# Tuning a minibinder against CcmA

The target is the cell shape determination protein CcmA from Arenimonas, possibly a single domain of it.

Target sequence: MLGSKKNKLSANGTDRIETLIGPQVVIRGDLQFSGGLYIEGKVYGKVIAGEGADSLLTLAPGGLIEGAIQAPKAVISGQLLGDLHSSERVELTETARIQGNVHYRLLEITAGAAVSGQLIHDQAV

Starting minibinder: MEVKFSVDKDASEDDIKEYKFEFDGHKFLAKVRAVLNSKNEKSIKARLDIDADGFAFNGTASPSKEKDGKLVATLSLSAN

All structures and changes in binding described here were predicted by computation, and none was measured.

## 1. A61→F

With A61→F in place, the binder appeared to outbind the starting design in the prediction. In the binder's fifth strand, A61 had offered only backbone hydrogen bonds, to target G112 and A113. Phenylalanine kept the bond to G112 and packed against target I109, T110 and A111, probably covering surface that a methyl group could not reach. This mutant became the parent, the best design so far and the base for further changes.

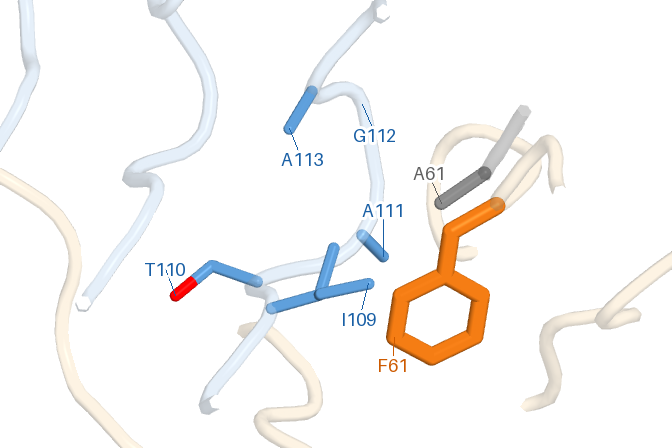
A61→F beside target residues I109 to A113, with the old side chain gray, the new one orange and the target's residues blue. Throughout, dashed lines are the polar contacts of just the one model drawn; the text goes by what most predictions agree on, which may be fewer bonds.

## 2. A46→N/R47→T/F55→Q

The A46→N/R47→T/F55→Q mutant probably bound far worse than the parent, and was dropped. In the parent, binder A46 and F55 made backbone hydrogen bonds to target I109 and H121, while R47 lay against target L106 and E108, near the like-charged R89. The mutant could not be placed reliably on the target. Small or polar replacements may have unsettled the binder's fourth and fifth strands, but no single change can be blamed.

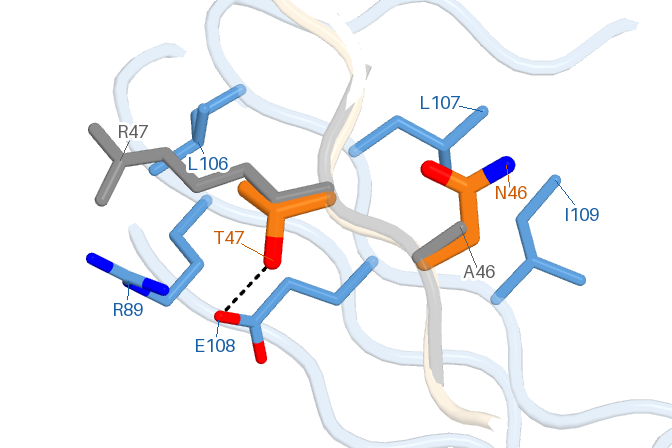
R47→T and A46→N near target R89 and L106 to I109.

## 3. N80→L

N80→L was one to discard, with binding predicted to be worse than the parent's. The binder's last residue went from grazing target Q118 to packing against it, and binder D53 no longer sat close to the like-charged target D122. Both shifts sound helpful, so the contacts do not explain the loss.

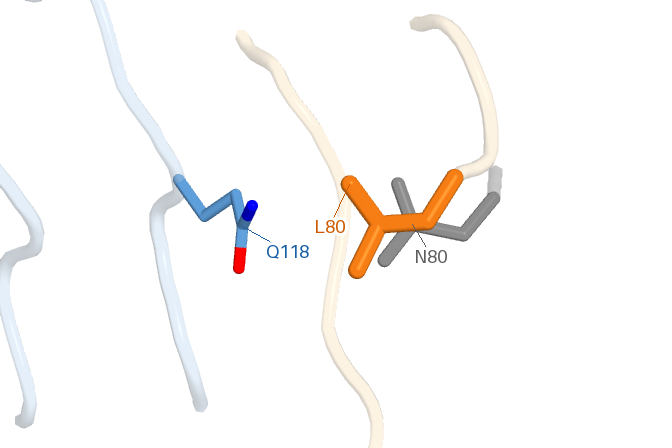
N80→L next to target Q118.

## 4. F57→Y

Relative to the parent, F57→Y made a better predicted binder of CcmA. F57, in the binder's fifth strand, already packed on target L119 and formed a backbone hydrogen bond with it. Tyrosine preserved both, and added packing and a hydrogen bond with target Y104. A ring tipped with a hydroxyl seems well suited to this spot between a leucine and a tyrosine. The change joined F61 in the new parent.

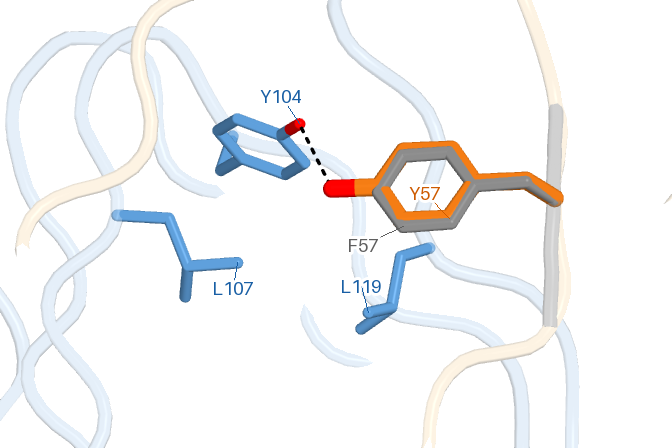
F57→Y among target Y104, L107 and L119.

## 5. Y57→R

The Y57→R mutant was predicted to bind far less avidly than the parent. Arginine kept the backbone bond to target L119 but lost the packing on it and all contact with target Y104. Binder A56 also came off target I120. New backbone bonds, from binder G59 to target V115 and binder F61 to target A113, did not compensate. A flexible, charged chain was probably a poor substitute for a ring on this hydrophobic patch, and Y57 stayed.

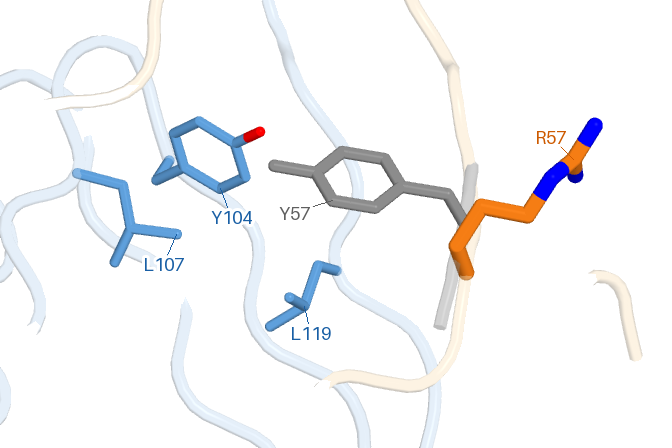
Y57→R with target Y104, L107 and L119.

## 6. L36→E

Judging by the model, L36→E would bind on a par with the parent. Neither side chain made steady contact with the target from this position in the binder's third strand, which may be why a new charge mattered so little. Binder R47 stopped packing on target L106 at no evident cost. The parent was unchanged.

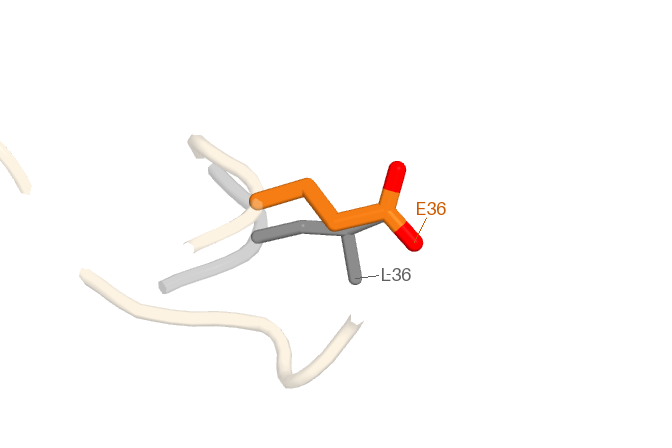
L36→E, with no target residue close enough to be drawn.

## 7. P63→K

With P63→K in place, the binder appeared to match the parent's predicted binding. The proline, in a binder loop, rested against target G112, whereas lysine only brushed target A111 and G112. That small patch of packing seemed to be worth little, and the change was not kept.

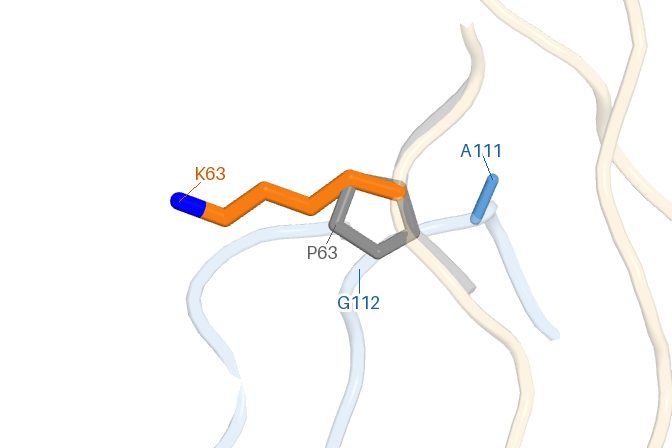
P63→K near target A111 and G112.

## 8. I50→T

The I50→T mutant bound about as well as the parent, according to the prediction. From the binder's fourth strand, isoleucine and threonine both packed on target H121. Threonine is smaller and more polar but shares isoleucine's branched shape, which may have been enough beside a histidine. I50 was retained.

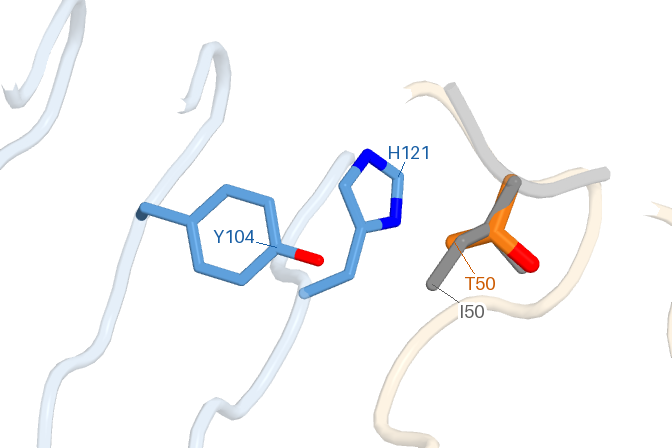
I50→T beside target Y104 and H121.

## 9. A52→W

A52→W was dropped, as it was expected to bind worse than the parent. This binder loop residue hydrogen-bonded to target H121 through its backbone both before and after, and the large indole ring gained no contact. The contacts give no clear reason for the decline, though the loop may have accommodated the bulk poorly.

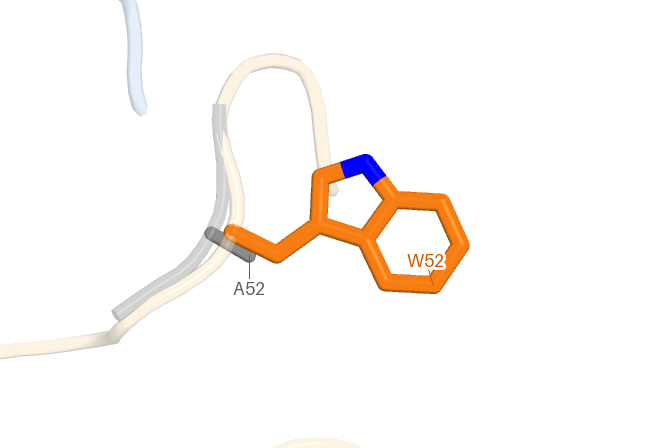
A52→W, with no target residue near enough to appear.

## 10. I50→V

Compared with the parent, I50→V gave an equivalent binder in the model. Valine packed on target H121 just as isoleucine and threonine had, suggesting that this contact did not need isoleucine's extra length. The parent stood.

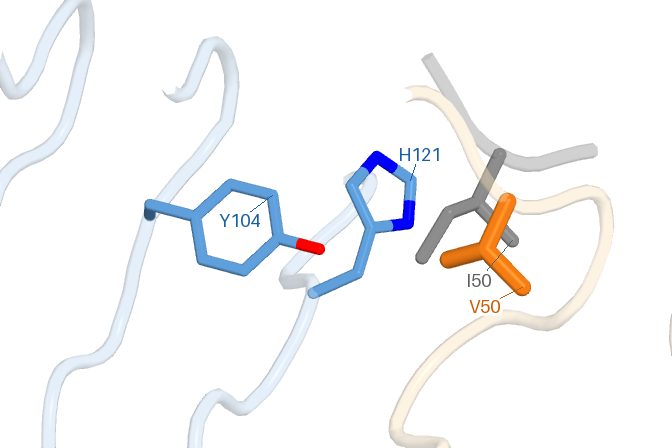
I50→V alongside target Y104 and H121.

## 11. A46→M

The A46→M mutant was likely to bind about as well as the parent, by the computed comparison. Methionine kept this fourth-strand position's backbone bond to target I109 and added side-chain packing on it, while binder D53 came to rest against target D122. There was apparently room for a longer nonpolar side chain but no net reward, so A46 remained.

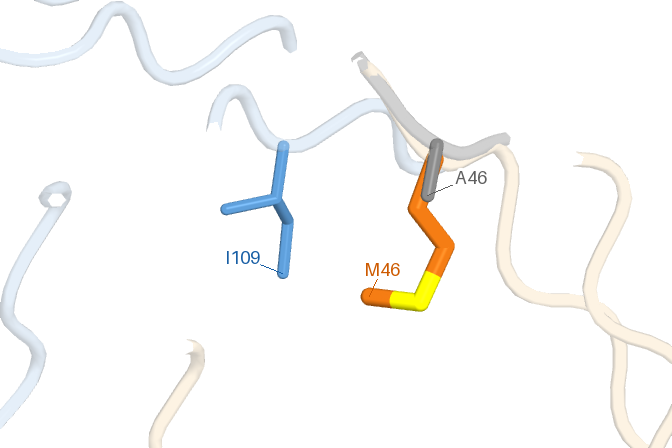
A46→M against target I109.

## 12. Y57→M

Y57→M was predicted to show much weaker binding than the parent, and was rejected. Unlike arginine, methionine kept the packing on target L119 as well as the backbone bond. It still lost the hydrogen bond and packing with target Y104, and binder N58 lost its hydrogen bond to the backbone of target G117. Across the four residues seen at position 57, hydrophobicity alone looked insufficient: the site seemed to want an aromatic ring, ideally one that could bond to Y104.

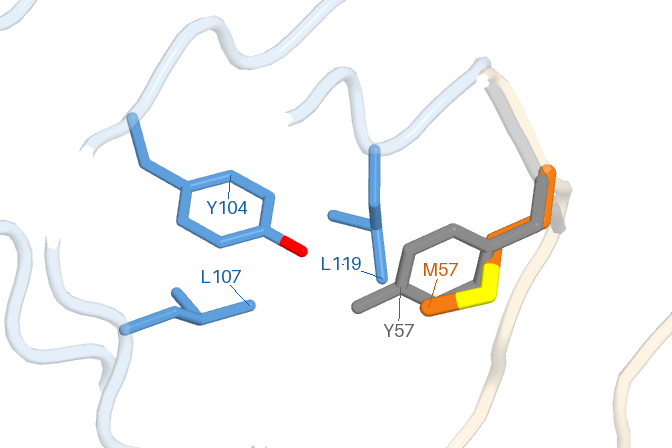
Y57→M amid target Y104, L107 and L119.

## 13. F61→R

With F61→R in place, the binder fell far short of the parent in the prediction. The phenylalanine had lain across target I109, T110 and A111, with its backbone bonded to target G112. With arginine, no dependable bound arrangement emerged. Since both alanine and phenylalanine had allowed a defined interface, the likely trouble was a long, charged group on a largely nonpolar surface. F61 stayed.

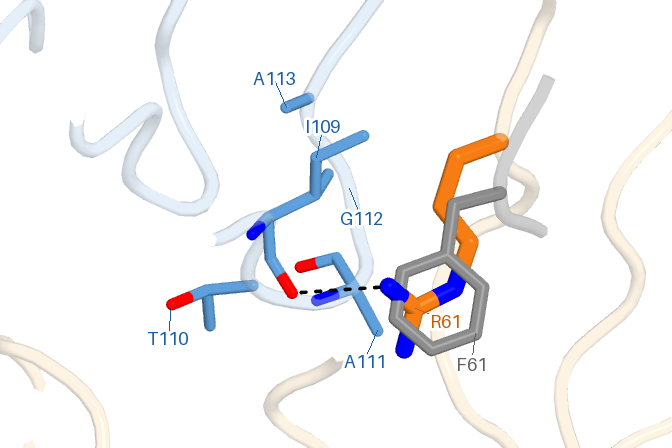
F61→R beside the target stretch from I109 to A113.

## 14. N37→F/I44→A/I50→V

The N37→F/I44→A/I50→V mutant probably bound far worse than the parent, and was set aside. Each changed position kept its contact: binder 37 packed on target E94, 44 made its backbone bond to target A111, and 50 packed on target H121. However, neighboring binder S38 lost its hydrogen bonds to E94, while binder K45 gained packing on target T110.

I50→V had been neutral alone, so suspicion falls on the other two changes. A phenyl ring is a poor partner for glutamate, and trimming I44 could have loosened the fourth strand, but their effects were not separated.

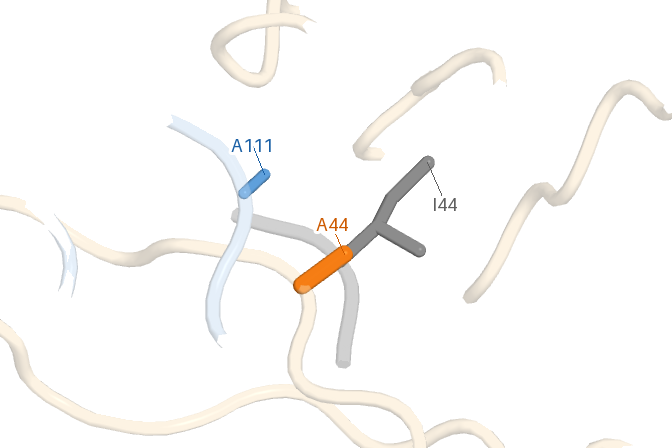
I44→A, one of this mutant's changes, next to target A111.

## 15. L36→E/T60→N/S64→V

L36→E/T60→N/S64→V was a keeper, predicted to bind better than the parent. In the binder's fifth strand, T60 had made no steady contact, whereas N60 hydrogen-bonded to the backbone of target V115. Binder E36 just reached target K8, and V64, like the serine before it, only skimmed target A111. A salt bridge between binder K45 and target E108 was lost.

An amide reaching the target's backbone is a plausible source of the gain, especially as L36→E had done nothing alone. Still, neither T60→N nor S64→V was tested separately, so the credit belongs to the set. All three changes entered the parent.

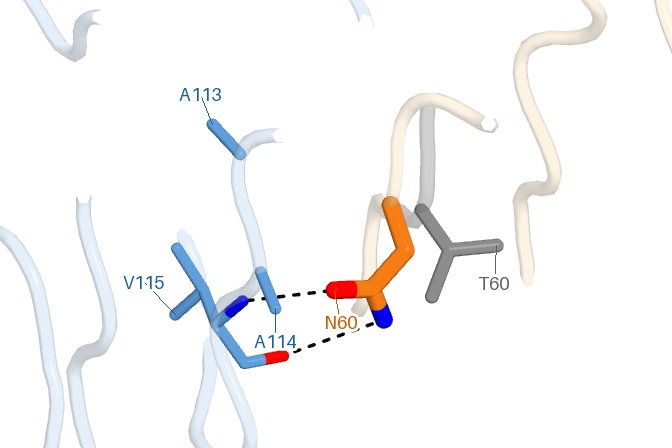
T60→N, one of this mutant's changes, near target A113, A114 and V115.

## 16. P63→K

Relative to the updated parent, P63→K made an equivalent predicted binder. Here both proline and lysine made only glancing contact with target A111 and G112. As before, this binder loop position seemed to contribute little through its side chain, and proline was kept.

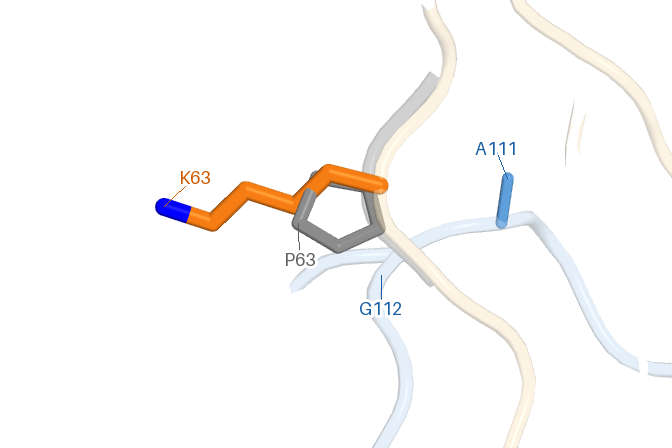
P63→K on the updated parent, near target A111 and G112.

## 17. K45→L

The K45→L mutant was expected to bind about as avidly as the parent. In the binder's fourth strand, K45 formed a salt bridge with target E91 and packed on target E108. Leucine gave up the bridge and kept the packing. Exposed ion pairs often add little because water competes for both charges, which may have applied here. K45 remained.

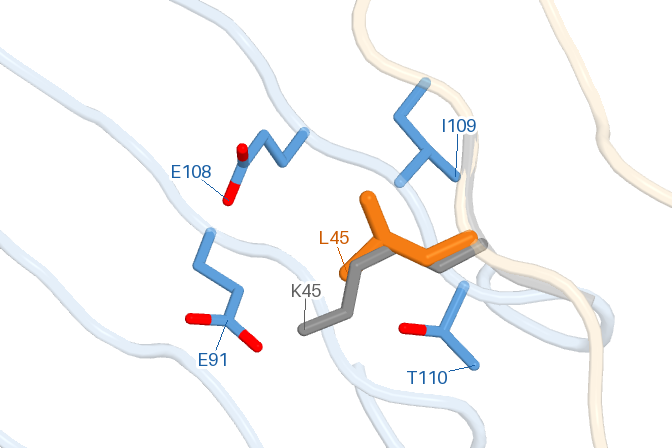
K45→L near target E91, E108, I109 and T110.

## What CcmA wants from a binder

The best design was mutant 15, which carried L36→E/F57→Y/T60→N/A61→F/S64→V. It was predicted to bind far better than the starting design, with a confidently modelled interface.

Final sequence: MEVKFSVDKDASEDDIKEYKFEFDGHKFLAKVRAVENSKNEKSIKARLDIDADGFAYNGNFSPVKEKDGKLVATLSLSAN

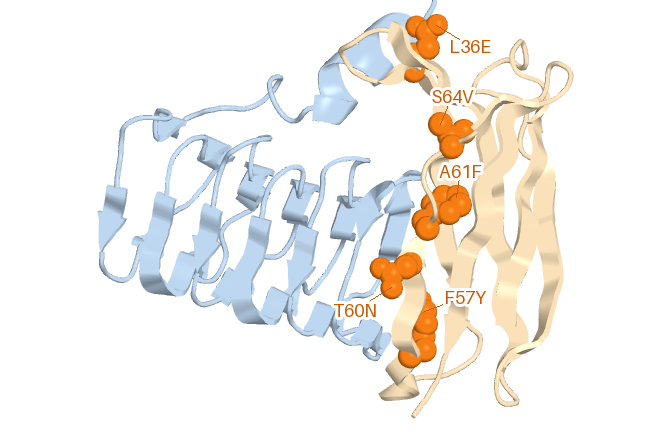
The final complex, with the target pale blue, the binder pale orange and the side chains that differ from the start as orange spheres.

The predictions favored a binder that pairs backbone to backbone with two stretches of the target. Binder I44, A46 and L48 bonded to target A111, I109 and L107. Binder G54 and F55 bonded to target H121, Y57 to target L119, and F61 and S62 to target G112.

On that framework, two aromatic side chains stood out: tyrosine at binder 57, packing on target L119 and bonding to Y104, and phenylalanine at binder 61, covering target I109 to A111. Asparagines at binder 58 and 60 reached the backbone of target G117 and V115, though their individual worth was not established. Binder positions 36, 45, 46, 50 and 63 tolerated the single changes tried, without gain.

The predictions argued against arginine at binder 57 or 61, methionine at 57, tryptophan at 52 and leucine at 80. They also disfavored the combinations A46→N/R47→T/F55→Q and N37→F/I44→A/I50→V. Extra packing alone was no guarantee of improvement, and the clearest predicted gains came from matching an aromatic ring to the target surface beside the paired strands.